# A minibinder against SarZ

The target is the HTH-type transcriptional regulator SarZ, from Bacillales.

Target sequence: MTTLDDQLCFLLYVSSKEVIKEYTSRLKAYDLTYTGYITLLAIPLDESISIKDLGKKLFLDSGTLTPLMKKLEAQGYVSRERSQEDERVLCVTLTAAGLQLREQLQCVSEDVFAASGMDVTQAQSLHTILQQFVHALEQRPK

Starting binder sequence: SLSIEEMREIGERKYEISKRLVKALRKLLERIGEDTPEVQRARRLYRVAASFVRFVEKYGEEAYALAFILGINILSEKEIEFLEDFIRRYSQ

Predicted structure:
């Protein structure tokens, strides 16, 4: 009889949930959710990105992304403006405060890694496997 | 997407570039009295380069791939070009 603890789907579920929990506990000091954090990481340091492209990067739809952008803008970390090339396209840029926050947030990923108990070799192996898996999922038909 | 080996190669190259840029910019930025948007940008990018240098000094050669895995800020090619042009214009 197989147990739930041996099932791959459960290992992925627990791993994601526990990693996000480690980030979430540390991100409270910055008044950020995990989704807010990865959004700030996805915005280029020195150029804008369209909301559509940002959603693709984050695997998030517009229904989730719109209120998140409004919150980050209200916090002063991002600004939204129309594209110079096409005013129907809404783009996002990090503000000076957002850039400073991004710099401060680097310690969070280091702290979560340290708390994980993985060594660098294990992290690299896991990254390789997960990168291949995510790529395969992206190639599937909708 | 980058393999671990590609991350190591890029990280090593960016470390050598960042060391050079930090060395060139440290004294230059201290003596510039103006605070234009261009100078503010150079100071921010200087901090990115300096932070990455310290990260590599902390983790050694393991840092090169680890920086990508952990999302550590590394200068882009455009940002490197900007800093090199900035140094050229402000150094005489």
């Amino acid at each position: 009889m197989t147990t739930l603890d041996d099932q791959l789907c459960f290992l992925l579920y627990v791993s994601s949930k526990e990693v996000i929990k480690e980030y979430t506990s540390r991100l409270k000091a910055y008044d950020l959710t995990y989704t807010g954090y990865i959004t700030l990481l996805a915005i280029p340091l020195d150029e804008s990105i369209s909301i559509k492209d940002l959603g693709k990067k984050l695997f998030l739809d517009s229904g989730t992304l719109t209120p998140l952008m409004k919150k980050l803008e209200a916090q002063g970390y991002v600004s939204r403006e129309r594209s110079q090339e096409d005013e129907r396209v809404l783009c996002v840029t990090l503000t000076a405060a957002g850039l400073q926050l991004r710099e401060q947030l680097q310690c969070v990923s280091e702290d979560v890694f340290a708390a994980s108990g993985m060594d660098v070799t294990q992290a690299q192996s896991l990254h390789t496997i997960l990168q291949q898996f995510v790529h395969a999922l992206e190639q599937r038909p909708k | 997407s980058l393999s671990i080996e590609e991350m190591r190669e890029i990280g090593e190259r960016k470390y050598e570039i960042s060391k050079r840029l930090v060395k060139a910019l440290r004294k230059l930025l201290e003596r510039i009295g103006e605070d234009t948007p261009e100078v503010q940008r150079a100071r921010r990018l200087y901090r990115v380069a300096a932070s990455f240098v310290r990260f590599v000094e902390k983790y050694g050669e393991e840092a090169y791939a680890l920086a990508f895995i952990l999302g550590i800020n590394i200068l882009s090619e455009k940002e490197i070009e900007f800093l090199e042009d900035f140094i050229r214009r402000y150094s005489q």

Nothing here is measured: every structure and every effect on binding is a computed prediction.

## The binder's second helix and the target's glutamines

The first variant puts phenylalanine in place of Arg44, arginine in place of Tyr59 and isoleucine in place of Glu62, and is predicted to bind more weakly than the starting binder. Originally, Arg44 on binder helix 2 rests against target Leu99, Tyr59 grazes target Glu110, and Glu62 on helix 3 lies against target Val120. The variant cannot be placed reliably, so its contacts cannot tell us which change is responsible.

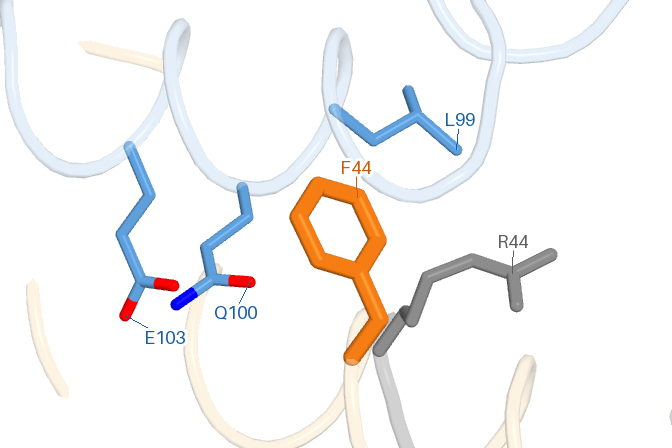
Phenylalanine (orange) in place of binder Arg44 (gray), with target Leu99, Gln100 and Glu103 in blue. Throughout, dashed lines are the polar contacts of just the one model drawn; a bond that most other predictions lack is treated as absent in the text.

Methionine in place of Arg44, on its own, leaves predicted binding about the same. It leans on target Leu99 as the arginine does, which suggests that this contact uses the side chain's nonpolar stretch and can do without the charge. The starting design remains the current lead.

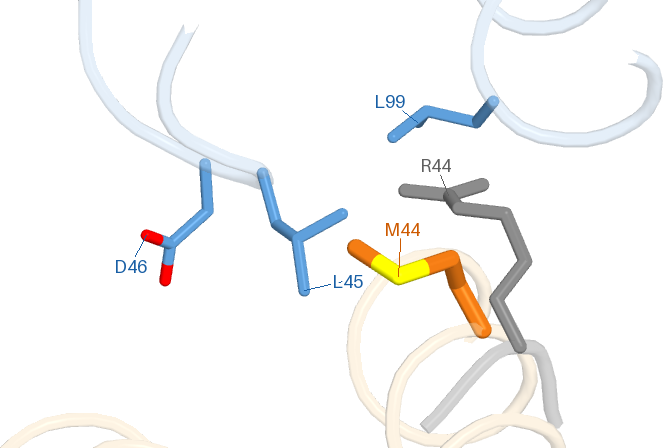
Methionine in place of binder Arg44, with target Leu45, Asp46 and Leu99.

On binder helix 1, lysine in place of Arg8 is expected to make little difference. The arginine hydrogen-bonds to target Gln124, which the shorter lysine only just reaches. Meanwhile, binder Arg44 gains a salt bridge to target Asp46, possibly offsetting the loss. The change is not kept.

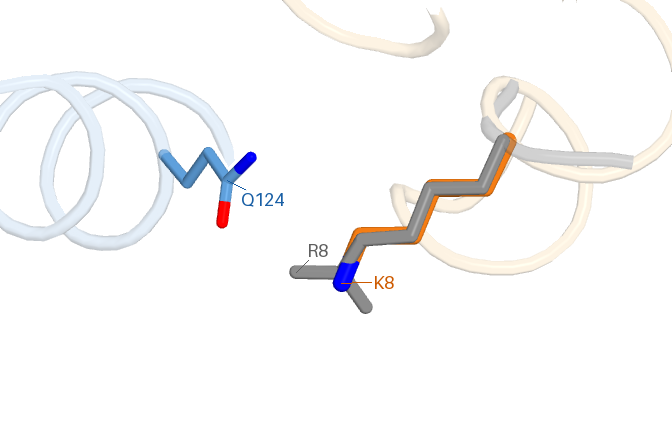
Lysine in place of binder Arg8, with target Gln124.

Histidine in place of Ile72, in the loop after binder helix 3, is level with the current lead by the score. The ring preserves the packing against target Gln106 and adds a hydrogen bond to it. That bond may only repay the cost of taking polar groups out of water, and isoleucine stays.

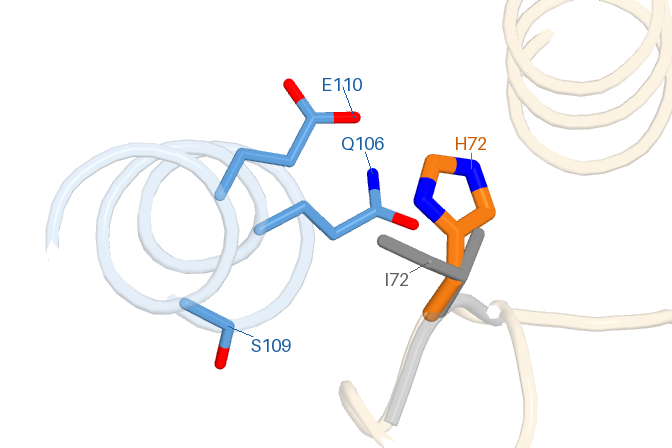
Histidine in place of binder Ile72, with target Gln106, Ser109 and Glu110.

Tyrosine in place of Ile4 is predicted to diminish binding. The isoleucine, near the start of binder helix 1, sits against target Gln124, whereas the variant has no dependable docked position. A long aromatic side chain may fit poorly where a compact aliphatic one sits, though there are no new contacts to confirm it.

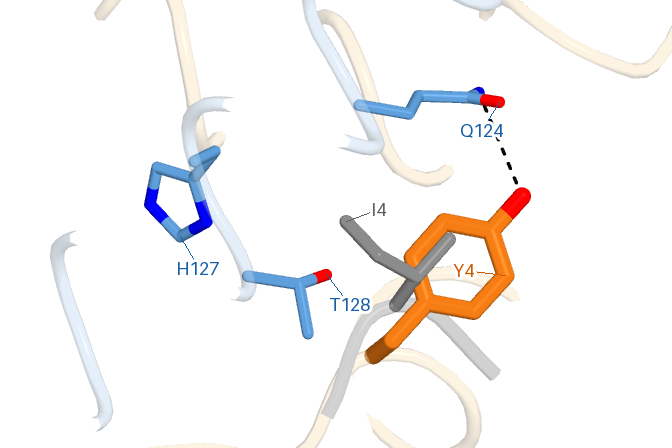
Tyrosine in place of binder Ile4, with target Gln124, His127 and Thr128.

Combining leucine in place of Ser1, serine in place of Arg8 and histidine in place of Phe55 is expected to hurt. In the current lead, these binder residues respectively touch target Gln131, hydrogen-bond to target Gln124 and lie against target Glu110. Serine is probably too short to replace the arginine's bond, but the variant's placement is uncertain and the three effects cannot be separated.

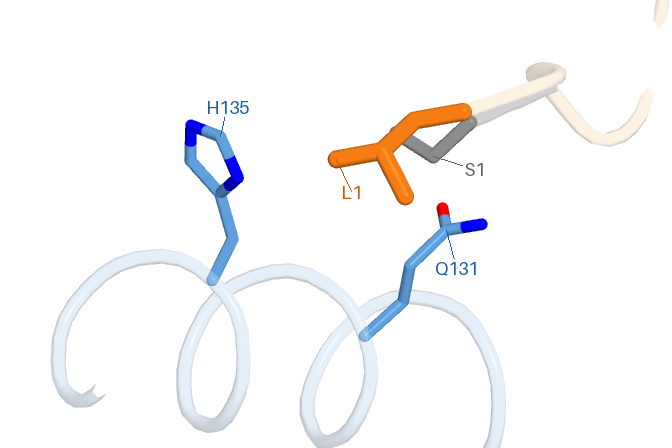
Leucine in place of binder Ser1, with target Gln131 and His135.

## The target's Leu45 loop and the surface around Phe113

With phenylalanine in place of Arg44, phenylalanine in place of Leu45 and arginine in place of Lys78, the binder is predicted to bind much more tightly. Its Phe44 keeps the contact with target Leu99 and also reaches target Leu45. Binder position 45, previously without a steady partner, now lies against target Leu45 and Asp46. On helix 4, Arg78 preserves the salt bridge to target Glu47.

The paired rings plausibly bury more of the target's leucine surface, outweighing a lost hydrogen bond from binder Asn73 to target Gln106. No single change can take the credit, and all three pass into the current lead.

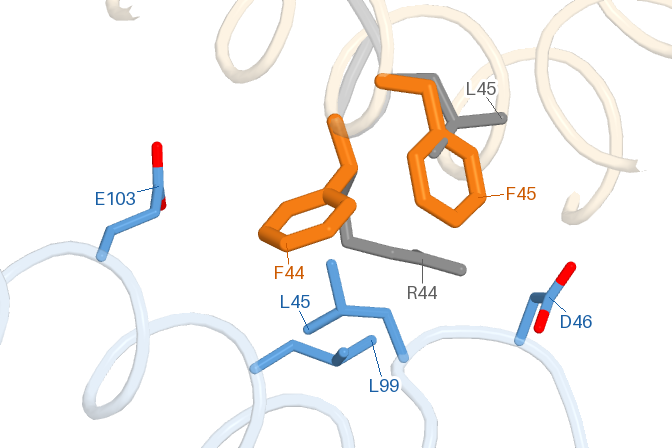
Phenylalanines in place of binder Arg44 and Leu45, with target Leu45, Asp46, Leu99 and Glu103.

Valine in place of Leu2, leucine in place of Ile4 and leucine in place of Phe44 give a variant that is far inferior by the score. Binder position 2 loses its backbone hydrogen bond to target Gln131, while Leu4 still meets target Gln124. Binder Leu44 holds on to target Leu99, but both it and its neighbour Phe45 let go of target Leu45. Uncovering that leucine is a plausible cost, and the return of the bond from binder Asn73 to target Gln106 does not rescue the variant.

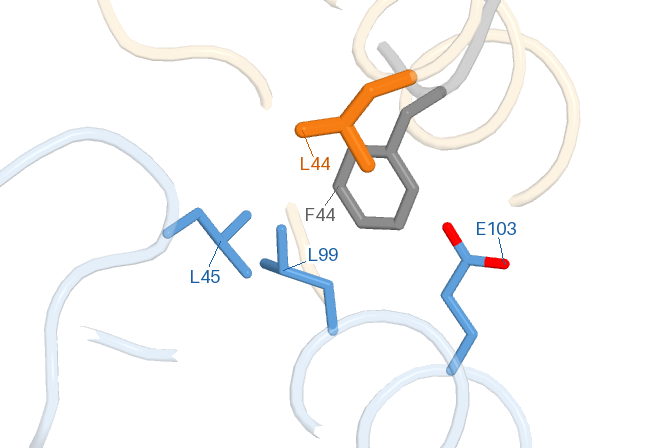
Leucine in place of binder Phe44, with target Leu45, Leu99 and Glu103.

Serine in place of Leu70, on binder helix 3, is predicted to diminish binding sharply. The leucine nestles against target Glu110 and Phe113 while its backbone hydrogen-bonds to target Ser109. With serine, no convincing complex emerges. Since serine has the same backbone groups to offer, this lone change points to the hydrophobic side chain as an anchor.

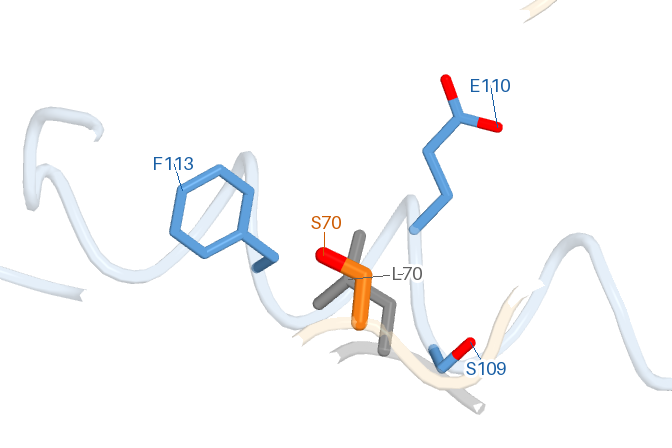
Serine in place of binder Leu70, with target Ser109, Glu110 and Phe113.

A variant carrying aspartate in place of Phe44, glutamine in place of Ala65 and lysine in place of Arg78 is predicted to bind far more weakly. The replaced binder residues respectively cover target Leu45 and Leu99, brush target Gln124 and pair with target Glu47. The new arrangement is too uncertain to read. A carboxylate facing two leucines is the natural suspect, especially as lysine at 78 makes the salt bridge in the starting design.

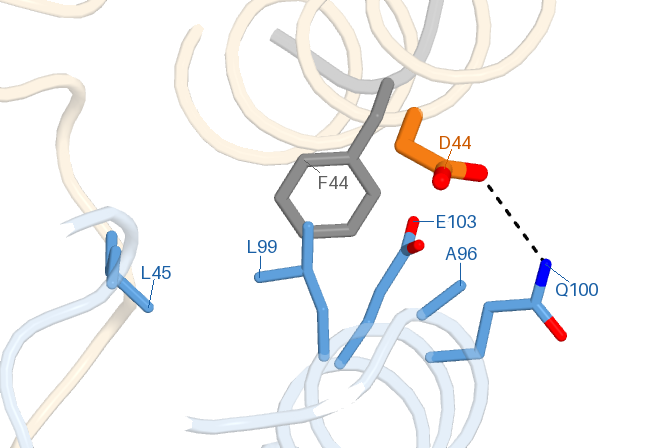
Aspartate in place of binder Phe44, with target Leu45, Ala96, Leu99, Gln100 and Glu103.

Threonine in place of Glu79, on binder helix 4, is predicted to boost binding. The glutamate holds its negative charge close to that of target Asp46. Threonine hydrogen-bonds to the aspartate instead, and binder Ser76 gains a bond to it too. The benefit probably comes from exchanging repulsion for neutral hydroxyl donors, and Thr79 joins the current lead.

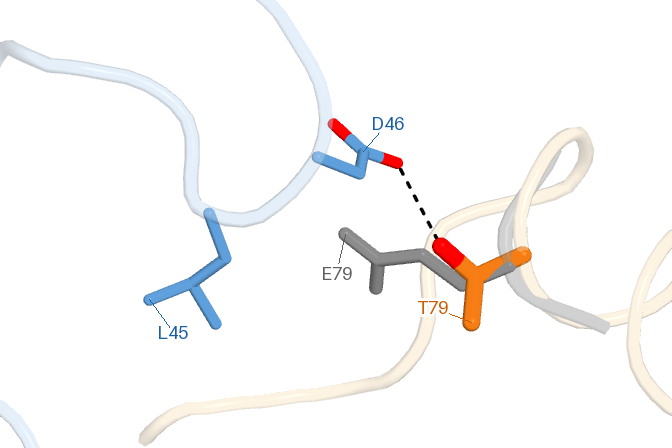
Threonine in place of binder Glu79, with target Leu45 and Asp46.

## The binder loop facing target Gln106, and its flanks

Together, phenylalanine in place of Leu2, leucine in place of Ile4 and phenylalanine in place of Ile72 leave predicted binding essentially unchanged. Each position keeps its target partner: Gln131 through the binder's backbone, and Gln124 and Gln106 through packing. Binder Tyr59 and Leu70 settle against target Glu110 and Ser109 respectively, and binder Asn73 regains its bond to target Gln106. These extra contacts bring no evident advantage, and the changes are dropped.

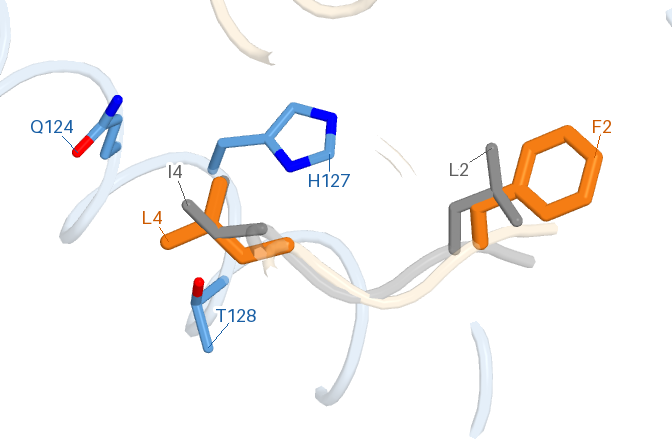
Leucine in place of binder Ile4 and phenylalanine in place of Leu2, with target Gln124, His127 and Thr128.

Arginine in place of Phe44, phenylalanine in place of Asn73 and glutamate in place of Thr79 are expected to hurt badly. Binder Phe73 contacts target Leu41, Arg102 and Gln106, but the asparagine's hydrogen bond to Arg102 and backbone bond to Gln106 are gone. Target Asp46 loses its bonds from binder positions 76 and 79, and binder Leu70 slips off target Glu110. Arg44 still meets target Leu99. With two adopted changes reversed, the share due to Phe73 is unclear.

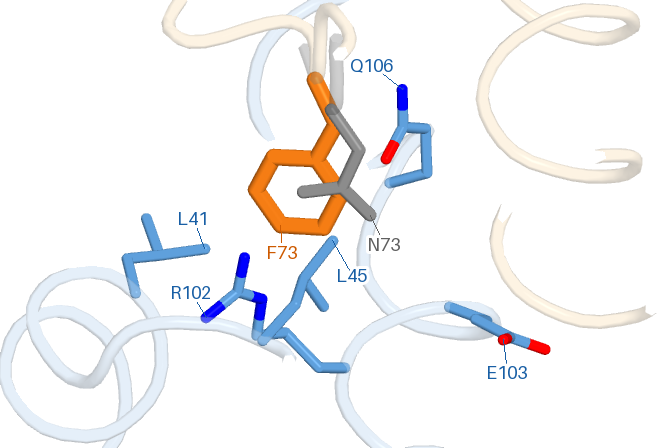
Phenylalanine in place of binder Asn73, with target Leu41, Leu45, Arg102, Glu103 and Gln106.

The next variant has isoleucine in place of Leu66, glutamate in place of Leu70 and arginine in place of Asn73, and is greatly inferior by the score. Both binder leucines normally rest on target Phe113, and the asparagine bonds to target Arg102. No reliable docking remains, but the chemistry suggests two repulsions: glutamate would face target Glu110, and arginine would approach target Arg102.

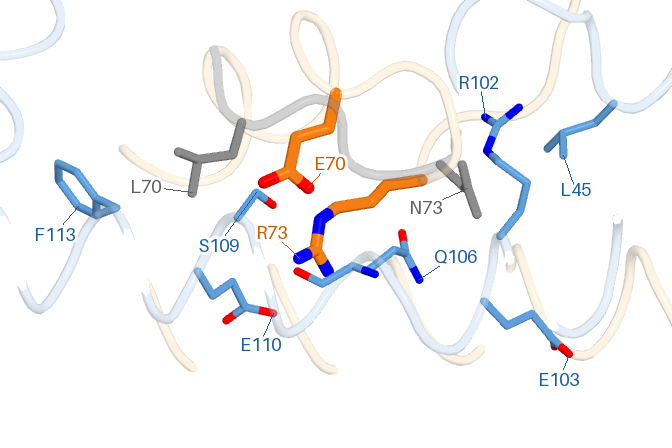
Arginine in place of binder Asn73 and glutamate in place of Leu70, overlaid on the current lead's pose, with target residues including Arg102, Gln106, Glu110 and Phe113.

Leucine in place of Val48, alanine in place of Leu66 and tyrosine in place of Ile72 are predicted to diminish binding. Binder Leu48 reaches target Glu103, and Tyr72 adds packing and a hydrogen bond with target Glu110. However, Ala66 falls short of target Phe113, and Glu110 loses both its salt bridge with binder Lys58 and its contact with binder Leu70. Binder Phe45 also leaves target Asp46. The new contacts seem worth less than the old.

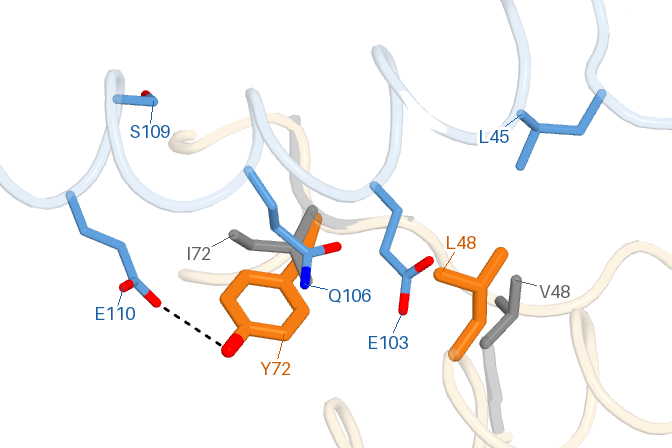
Tyrosine in place of binder Ile72 and leucine in place of Val48, with target Leu45, Glu103, Gln106, Ser109 and Glu110.

With alanine in place of Arg41, tyrosine in place of Phe45 and aspartate in place of Ala65, the binder is predicted to bind more weakly. Position 41 gives up only a glancing contact with target Asp46. Binder Tyr45 stays on that aspartate but no longer covers target Leu45. On helix 3, Asp65 hydrogen-bonds to target Gln124 while binder Arg8 stops doing so, which looks like an exchange with little to offset the lost packing.

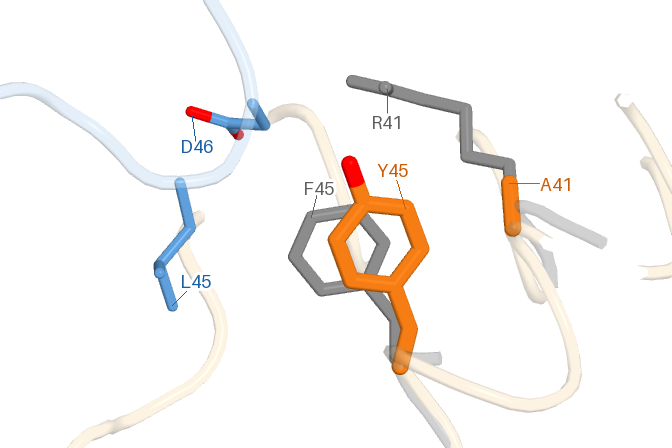
Tyrosine in place of binder Phe45 and alanine in place of Arg41, with target Leu45 and Asp46.

Tyrosine in place of Phe45, now with methionine in place of Asn73 and proline in place of Leu75, is expected to hurt a great deal. Again the tyrosine misses target Leu45. Binder Met73 retains the backbone bond to target Gln106 and touches target Leu45 and Glu103, but loses the bond to target Arg102. Binder position 75 has no steady partner before or after, although proline could strain the loop.

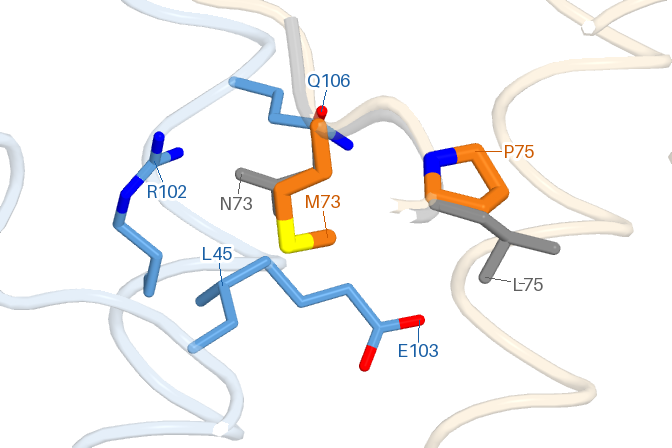
Methionine in place of binder Asn73 and proline in place of Leu75, with target Leu45, Arg102, Glu103 and Gln106.

## Binder helices 1 and 3 and the adjoining loop

Alanine in place of Val22, leucine in place of Ala24 and aspartate in place of Glu62 make a variant that is superior by the score. Positions 22 and 24, on binder helix 1, have no lasting contact with the target in either design, and Asp62 lies against target Val120 as the glutamate does. The contacts do not explain the gain. All three changes enter the current lead.

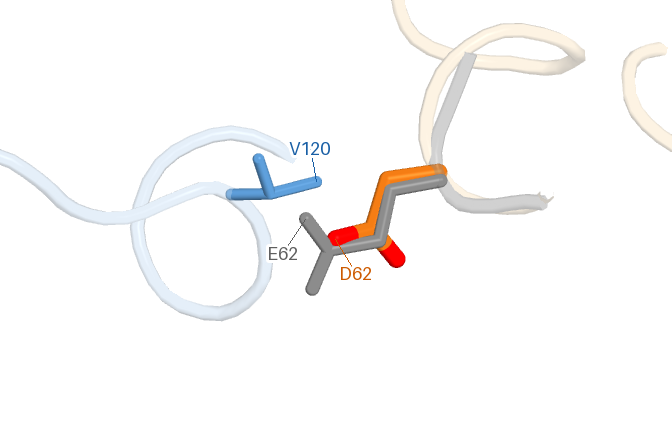
Aspartate in place of binder Glu62, with target Val120.

Methionine in place of Arg8, tyrosine in place of Gly71 and serine in place of Asn73 are predicted to diminish binding severely. In the current lead, Arg8 bonds to target Gln124, Gly71 skims target Leu41, and Asn73 bonds to both the side chain and backbone of target Arg102. The variant finds no trustworthy position. Methionine cannot donate the arginine's bond, serine has less reach than asparagine, and tyrosine may crowd the loop, so any of them could contribute.

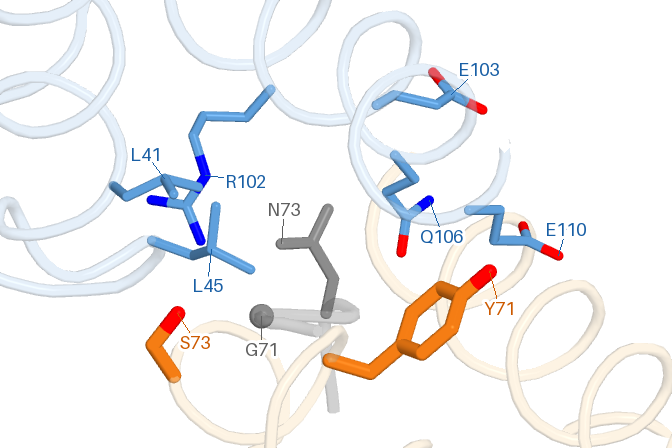
Serine in place of binder Asn73 and tyrosine in place of Gly71, overlaid on the current lead's pose, with target residues including Leu41, Leu45, Arg102 and Gln106.

## The whole interface

The best design overall carries Ala22, Leu24, Phe44, Phe45, Asp62, Arg78 and Thr79. It is predicted to bind much more tightly than the starting binder, with a confidently modelled interface.

Final binder sequence: SLSIEEMREIGERKYEISKRLAKLLRKLLERIGEDTPEVQRARFFYRVAASFVRFVEKYGEDAYALAFILGINILSERTIEFLEDFIRRYSQ

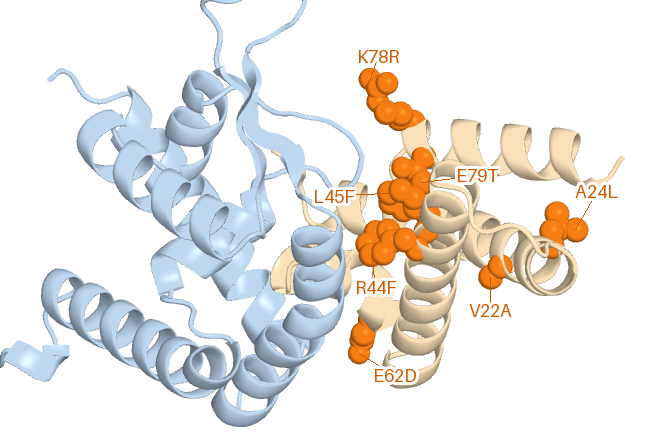
The final complex, with the target pale blue, the binder pale orange and the side chains that differ from the start as orange spheres.

The predictions favor hydrophobic cover on two parts of SarZ. Target Phe113 takes binder Leu66 and Leu70, with the most direct evidence for Leu70. Target Leu99 and Leu45 take phenylalanines at binder positions 44 and 45, although their benefit appears only in combination with Arg78.

Around these patches, the favored side chains complement the target's polar groups. Its acidic loop suits small neutral donors, binder Ser76 and Thr79, at Asp46, and a positive residue at binder position 78 opposite Glu47. Asparagine at binder position 73 links target Arg102 and Gln106; every variant replacing it fares far worse, though always alongside other changes. Binder Arg47 and Lys58 pair with target Glu103 and Glu110, while Arg8 and an aliphatic residue at position 4 meet target Gln124.

The predictions argue against a small polar or charged residue at binder position 70, an acid at 79 and tyrosine at 4. Less directly, they disfavor shrinking binder Leu66 or replacing either Phe44 or Phe45. Added hydrogen bonds to target Gln106, Glu110 or Gln124 bring no net predicted gain in these variants, so keeping the hydrophobic patches covered and like charges apart comes first.